Q: The target is a DUF6036 domain-containing protein from Micromonospora, possibly just one domain of it, and the binder is a 72-residue minibinder.

Target sequence: MLPDGWRDRLVLVESDNTQPGRGYALDPHDCVVSKLVAGREKDTKFADALLRAGLVKPGVVAERIELLVDLHPLVMKRLRDWIAAYQPGPDVS

Starting binder: NELAENINVAIVSAQEDIDDIEKNGHGMSKEEREALIKFLKYFIFKLAEFAERVGLPLSQDAKDAVTAALNN

Structure prediction before any mutation:
Amino acid sequence: MLPDGWRDRLVLVESDNTQPGRGYALDPHDCVVSKLVAGREKDTKFADALLRAGLVKPGVVAERIELLVDLHPLVMKRLRDWIAAYQPGPDVS
Amino acid sequence: NELAENINVAIVSAQEDIDDIEKNGHGMSKEEREALIKFLKYFIFKLAEFAERVGLPLSQDAKDAVTAALNN
């Protein structure tokens, strides 16, 4: 399952010096959210790796979780709780 | 360490997804498959680069996956 509007956030990927294949890739944050919805251990490890490597921003992931539609409230709570561990506490600035 | 394990699992899993997409298509157009594969290869490279930068060990399976991604 993907966050609502994912088709509008596709990233055009070009390959320098390779076949003439332009293609649209899933936005990294939407990809992470889809892995978290699947919820298997390998999917969660994938998401953790991308977050800890700085390849996706936890704030953006949290925003994309809120774009999921028709998802059971307990699943939504699981996702919100999961991503909260990657966000700093309340803003202290 | 847990981060090293997660990075290695992520790299191997991403390469497994690339192989599966190349074989099965999953109802995607040719352009969608190519773009998703490029996305997955990009993240394999970035995860490996990160692991080397911070001194996290890569498993042989992860090293093999990086090599496969670079040669495609």

What is the site like?

A: It combines a helical stretch, including target Lys45, Phe46, Asp48 and Arg52, with strand residues such as Val13 and Tyr24 and nearby loops. All structures and binding effects here are computed, and it would take experiments to confirm them.

Q: What does p.Glu32Leu do in the binder's second helix?

A: It is expected to enhance affinity, and becomes the baseline on which further swaps are made. Glu32 has no steady partner, whereas leucine rests against target Leu2 and Trp6, a hydrophobic pair that probably suits it better. Binder Ala35 also gains a backbone hydrogen bond with target Leu26, and binder Lys38 gains hydrogen bonds to target Thr18 and the Pro20 backbone.

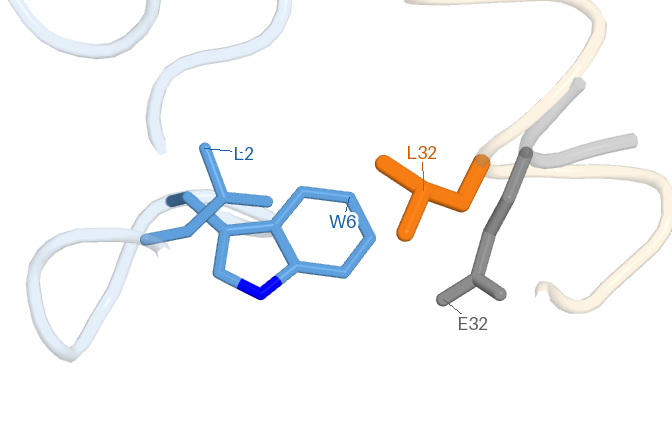
The p.Glu32Leu swap, with the old side chain gray, the new one orange, and target Leu2 and Trp6 blue. The close-ups each come from a single predicted structure, whose polar contacts are dashed; the text follows the consensus of the predictions, so the two can differ.

Q: And p.Leu3Phe, in the first helix?

A: That design scores below the baseline. The ring keeps leucine's contact with target Arg52 and adds Ala53, but binder Glu5 loses its salt bridge to target Lys45, and the new Lys38 hydrogen bonds disappear. Those losses may outweigh the extra packing.

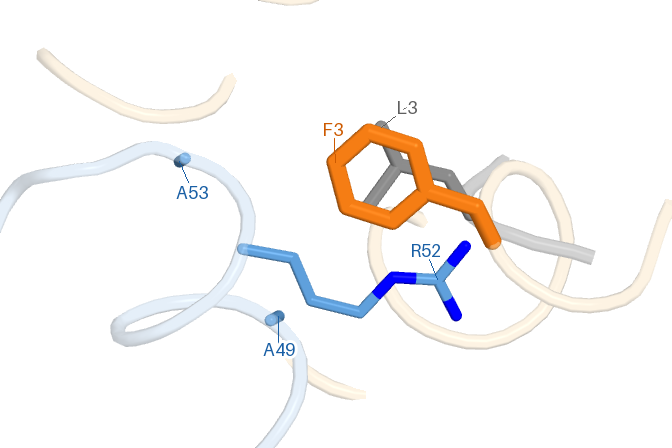
The p.Leu3Phe swap beside target Ala49, Arg52 and Ala53.

Q: What about p.Glu31Leu together with p.Lys38Leu, both in the second helix?

A: The modelled interaction gets stronger, and both are carried forward. Position 31 trades a salt bridge with target Arg7 for packing against Arg7 and Leu10. Leu38 gives up lysine's hydrogen bonds and lies across target Val13, Pro20, Gly23, Tyr24 and Ala25. Binder Lys41 also reaches Pro20, while binder Phe45 and Leu70 leave target Asn17. This design alone cannot divide the credit between the swaps.

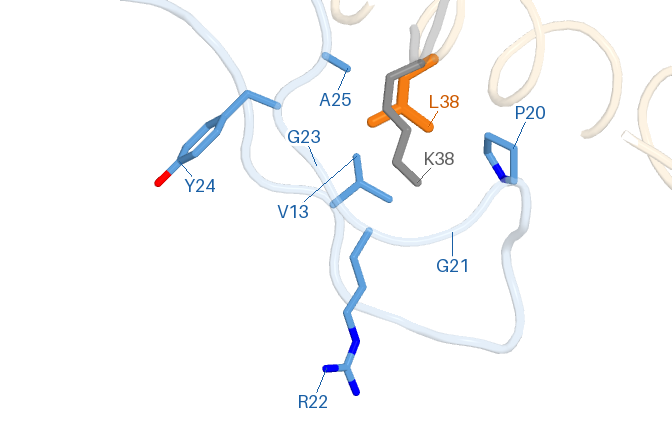
The p.Lys38Leu swap with target Val13 and Pro20 through Ala25.

Q: How does p.Asn6Trp fare alongside p.Leu47Val?

A: It makes a far poorer predicted binder. In the first helix, Asn6 touches target Lys45 and hydrogen-bonds to Asp48; tryptophan leans on Arg52 instead. In the second, Leu47 contacts target Ala49, Leu50 and Leu55, while the shorter valine only grazes Leu55. Binder Glu5, Val9 and Ala10 lose contacts too. Either swap, or both, could be responsible.

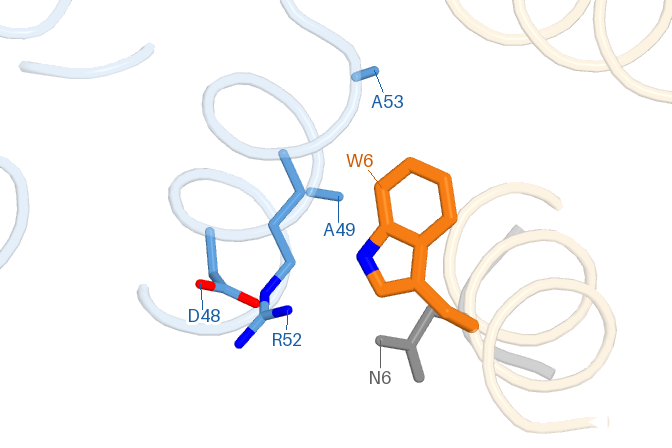
The p.Asn6Trp swap near target Asp48, Ala49, Arg52 and Ala53.

Q: And p.Asn6Ile on its own?

A: It is predicted to be harmful. Isoleucine meets target Ala49 and Arg52, but its side chain cannot hydrogen-bond to Asp48. The Glu5 salt bridge goes, as does binder Val9's contact with target Lys42, suggesting that asparagine helps seat this helix.

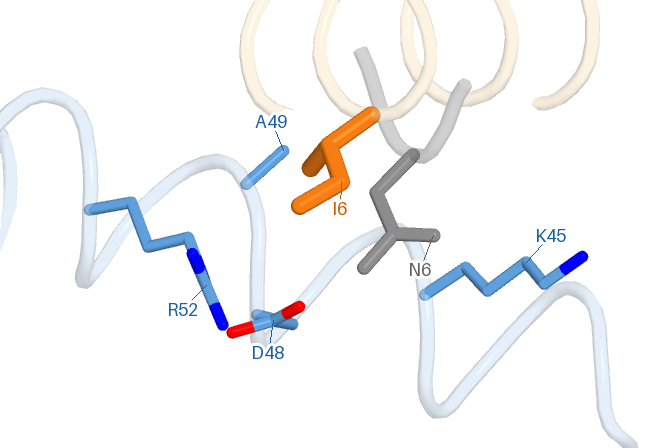
The p.Asn6Ile swap among target Lys45, Asp48, Ala49 and Arg52.

Q: What happens with p.Phe50Arg in the second helix?

A: The modelled interaction gets much weaker. Arginine touches target Ala53, as phenylalanine does, and even hydrogen-bonds to its backbone. However, binder Glu5 and Asn6 lose their contacts with target Lys45, and Val9 loses target Lys42. The aromatic ring may support a pose that keeps the first helix engaged.

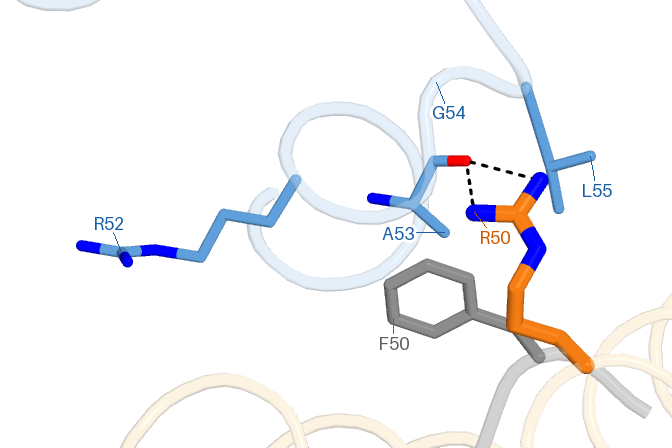
The p.Phe50Arg swap beside target Arg52 through Leu55.

Q: What if p.Leu38Lys puts the lysine back?

A: That is expected to reduce affinity, so Leu38 stays. Lysine still lies along target Gly23, Tyr24 and Ala25 but misses Val13 and Pro20. This isolates a benefit of Leu38, probably from covering those nonpolar side chains, and leaves Leu31's own contribution unknown.

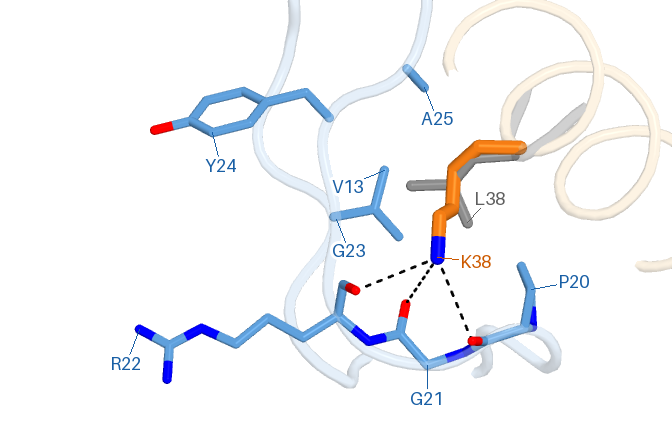
The p.Leu38Lys swap with target Val13 and Pro20 through Ala25.

Q: How does p.Asn6Gln compare with the baseline?

A: It scores far below. Glutamine carries the same amide one carbon farther out, and hydrogen-bonds to target Arg52 rather than Asp48. The Glu5 salt bridge breaks, and binder Val9 and Ser13 part from target Lys42. Reach appears to matter here as well as polarity.

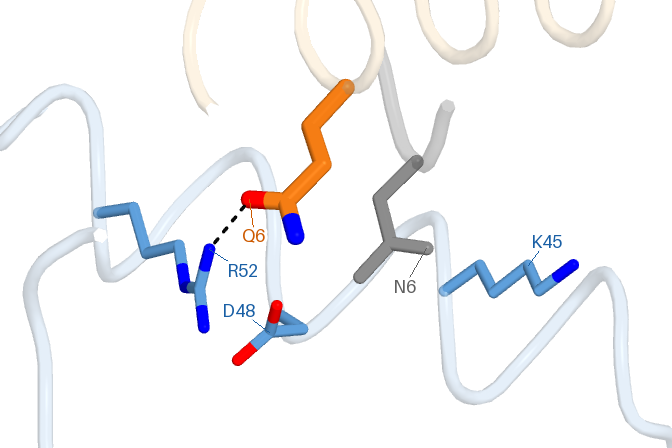
The p.Asn6Gln swap near target Lys45, Asp48 and Arg52.

Q: And p.Asn6Met?

A: It is expected to reduce affinity sharply. Methionine lies against target Asp48, Ala49 and Arg52 without replacing the hydrogen bond, and binder Leu3, Glu5 and Val9 all lose contacts. Flexible nonpolar packing seems a poor substitute for the short amide.

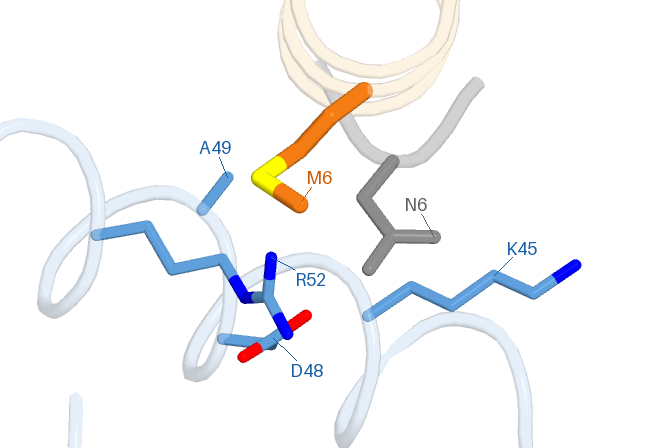
The p.Asn6Met swap among target Lys45, Asp48, Ala49 and Arg52.

Q: Farther along the first helix, what does p.Asp17Asn do?

A: It is predicted to be harmless but no real gain, so Asp17 stays. The salt bridge to target Lys35 becomes a hydrogen bond, and binder Glu16 loses its salt bridge to target Lys42. Removing a negative charge close to target Asp43 may offset those losses.

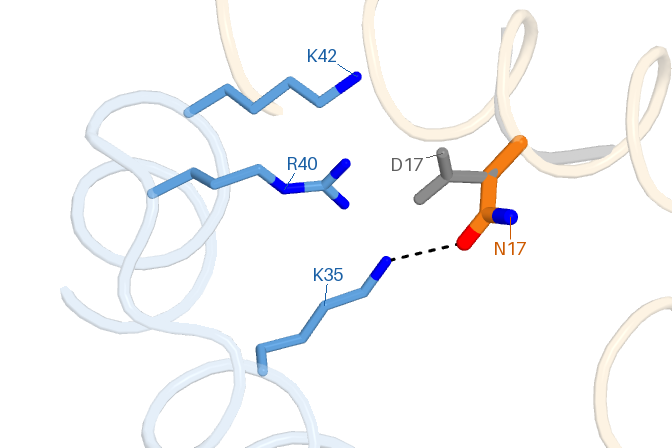
The p.Asp17Asn swap with target Lys35, Arg40 and Lys42.

Q: What about p.Leu3Tyr?

A: This design is a poorer predicted binder. Tyrosine stays against target Arg52 and adds a hydrogen bond to its backbone, but binder Val9, Ala10 and Phe43 lose target Lys42, Phe46 and Pro28, respectively. As with phenylalanine, a ring here seems to gain locally at a cost elsewhere.

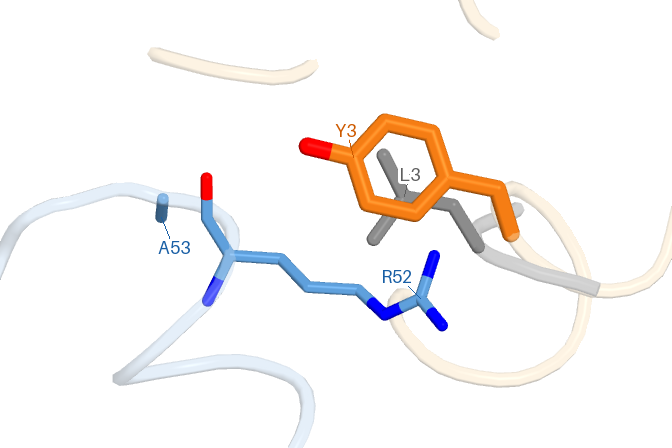
The p.Leu3Tyr swap beside target Arg52 and Ala53.

Q: How does p.Phe43Ile fare in the second helix?

A: It scores above the baseline and takes its place. Phenylalanine contacts target Pro28, Leu50 and Leu55; isoleucine keeps Leu50 and picks up Phe46. Binder Leu32 and Leu36 now reach target Leu26, although Ser13 and Glu16 lose target Lys42. The smaller hydrophobic side chain may let this helix settle more comfortably.

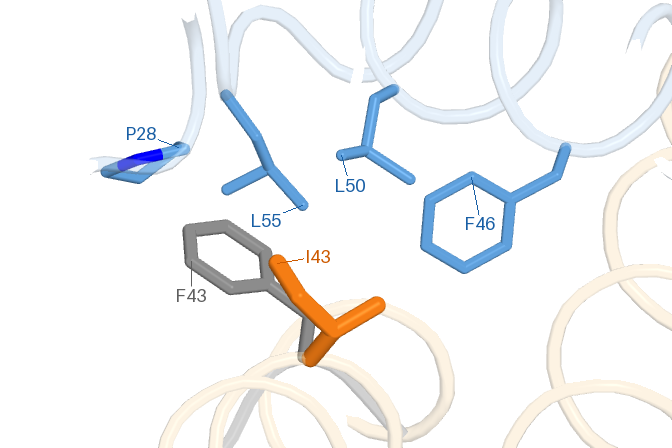
The p.Phe43Ile swap among target Pro28, Phe46, Leu50 and Leu55.

Q: What does reversing a charge with p.Asp17Lys do?

A: Predicted affinity is about the same, and the baseline stands. The salt bridge with target Lys35 disappears, the new lysine finds no lasting partner, and binder Leu70 leaves target Gln19. Together with the asparagine design, this suggests that the bridge adds little overall.

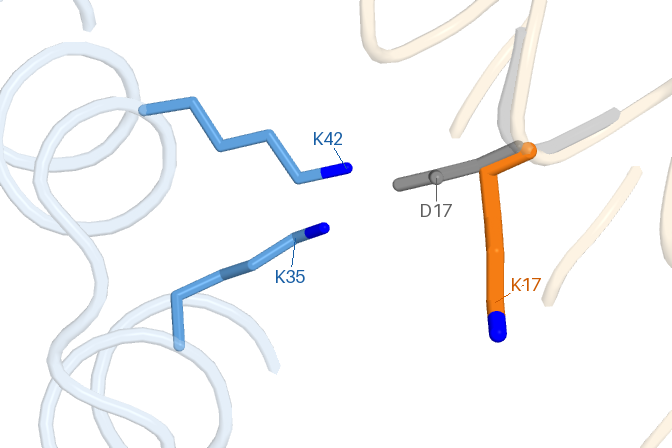
The p.Asp17Lys swap near target Lys35 and Lys42.

Q: And p.Phe39Ala, in the second helix?

A: It is predicted to be helpful, and joins the baseline. The ring's contacts with target Pro28, Cys31 and Phe46 give way to alanine's with Leu26, which binder Leu32 and Leu36 no longer touch. The contacts alone do not explain the gain; relief of crowding is one possibility.

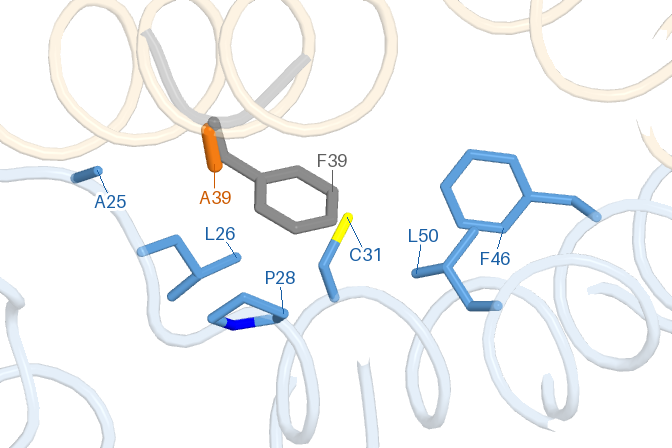
The p.Phe39Ala swap with target residues including Leu26, Pro28, Cys31 and Phe46.

Q: What comes of pairing p.Ile7Glu with p.Leu32Ser?

A: The modelled interaction gets weaker, so neither is kept. In the first helix, Glu7 presses against target Ala49, which isoleucine only brushes, while binder Leu47 loses that contact. Ser32 keeps target Trp6 but loses Leu2. Either a charge against a nonpolar residue or reduced hydrophobic cover could account for it.

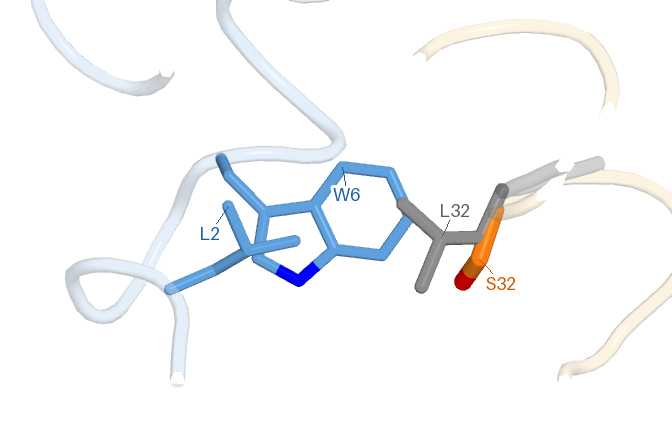
The p.Leu32Ser swap beside target Leu2 and Trp6.

Q: What about p.Leu38Val?

A: It scores about level with the baseline, which keeps leucine. Valine holds target Val13, Gly23, Tyr24 and Ala25 and exchanges Pro20 for Arg22. Binder Leu70 now covers Pro20 and binder Ala39 reaches Ala25, perhaps compensating for the shorter side chain.

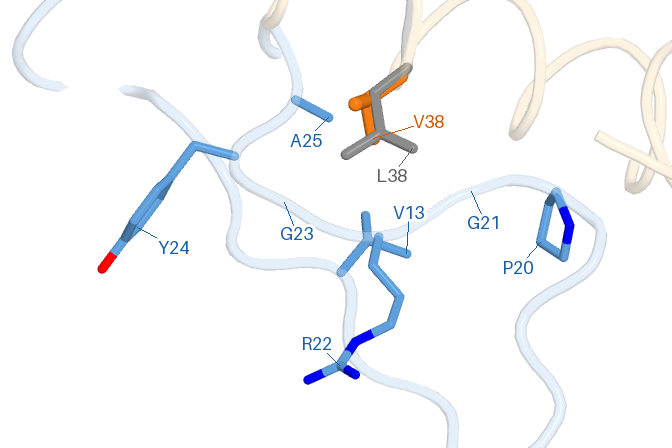
The p.Leu38Val swap with target Val13 and Pro20 through Ala25.

Q: Which design ranks highest overall?

A: The one carrying p.Glu31Leu, p.Glu32Leu, p.Lys38Leu, p.Phe39Ala and p.Phe43Ile. It is a far better predicted binder than the start, with a confidently modelled interface.

Its sequence: NELAENINVAIVSAQEDIDDIEKNGHGMSKLLREALILALKYIIFKLAEFAERVGLPLSQDAKDAVTAALNN

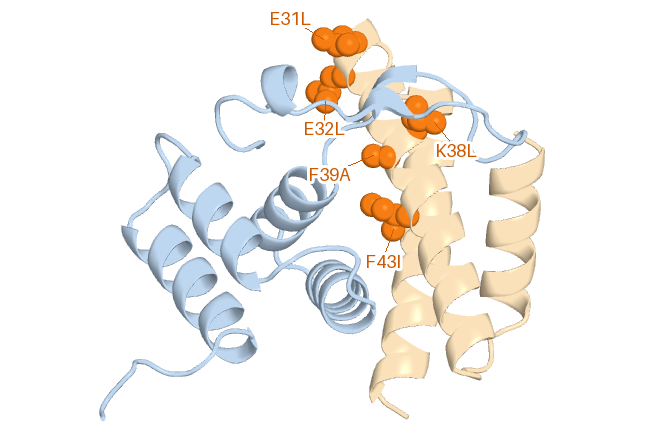
The whole final complex, with the target pale blue, the binder pale orange, and side chains that differ from the start as orange spheres.

Q: So what does this target want from a binder?

A: The predictions favor a second helix with a hydrophobic face of modest bulk: Leu32 against target Leu2 and Trp6, leucine or valine at 38 over target Val13 and Tyr24, alanine at 39, and isoleucine at 43 against target Phe46 and Leu50. Leu31 and Leu47 extend that face, though neither is tested alone. At 50, phenylalanine is strongly preferred to arginine.

On the first helix, they favor Leu3 against target Arg52, and especially Asn6 bonded to target Asp48, with Glu5 and Val9 engaging the nearby target lysines. Position 17 tolerates either charge or a neutral amide. They argue against aromatic rings at 3, longer or nonpolar side chains at 6, glutamate at 32 and lysine at 38.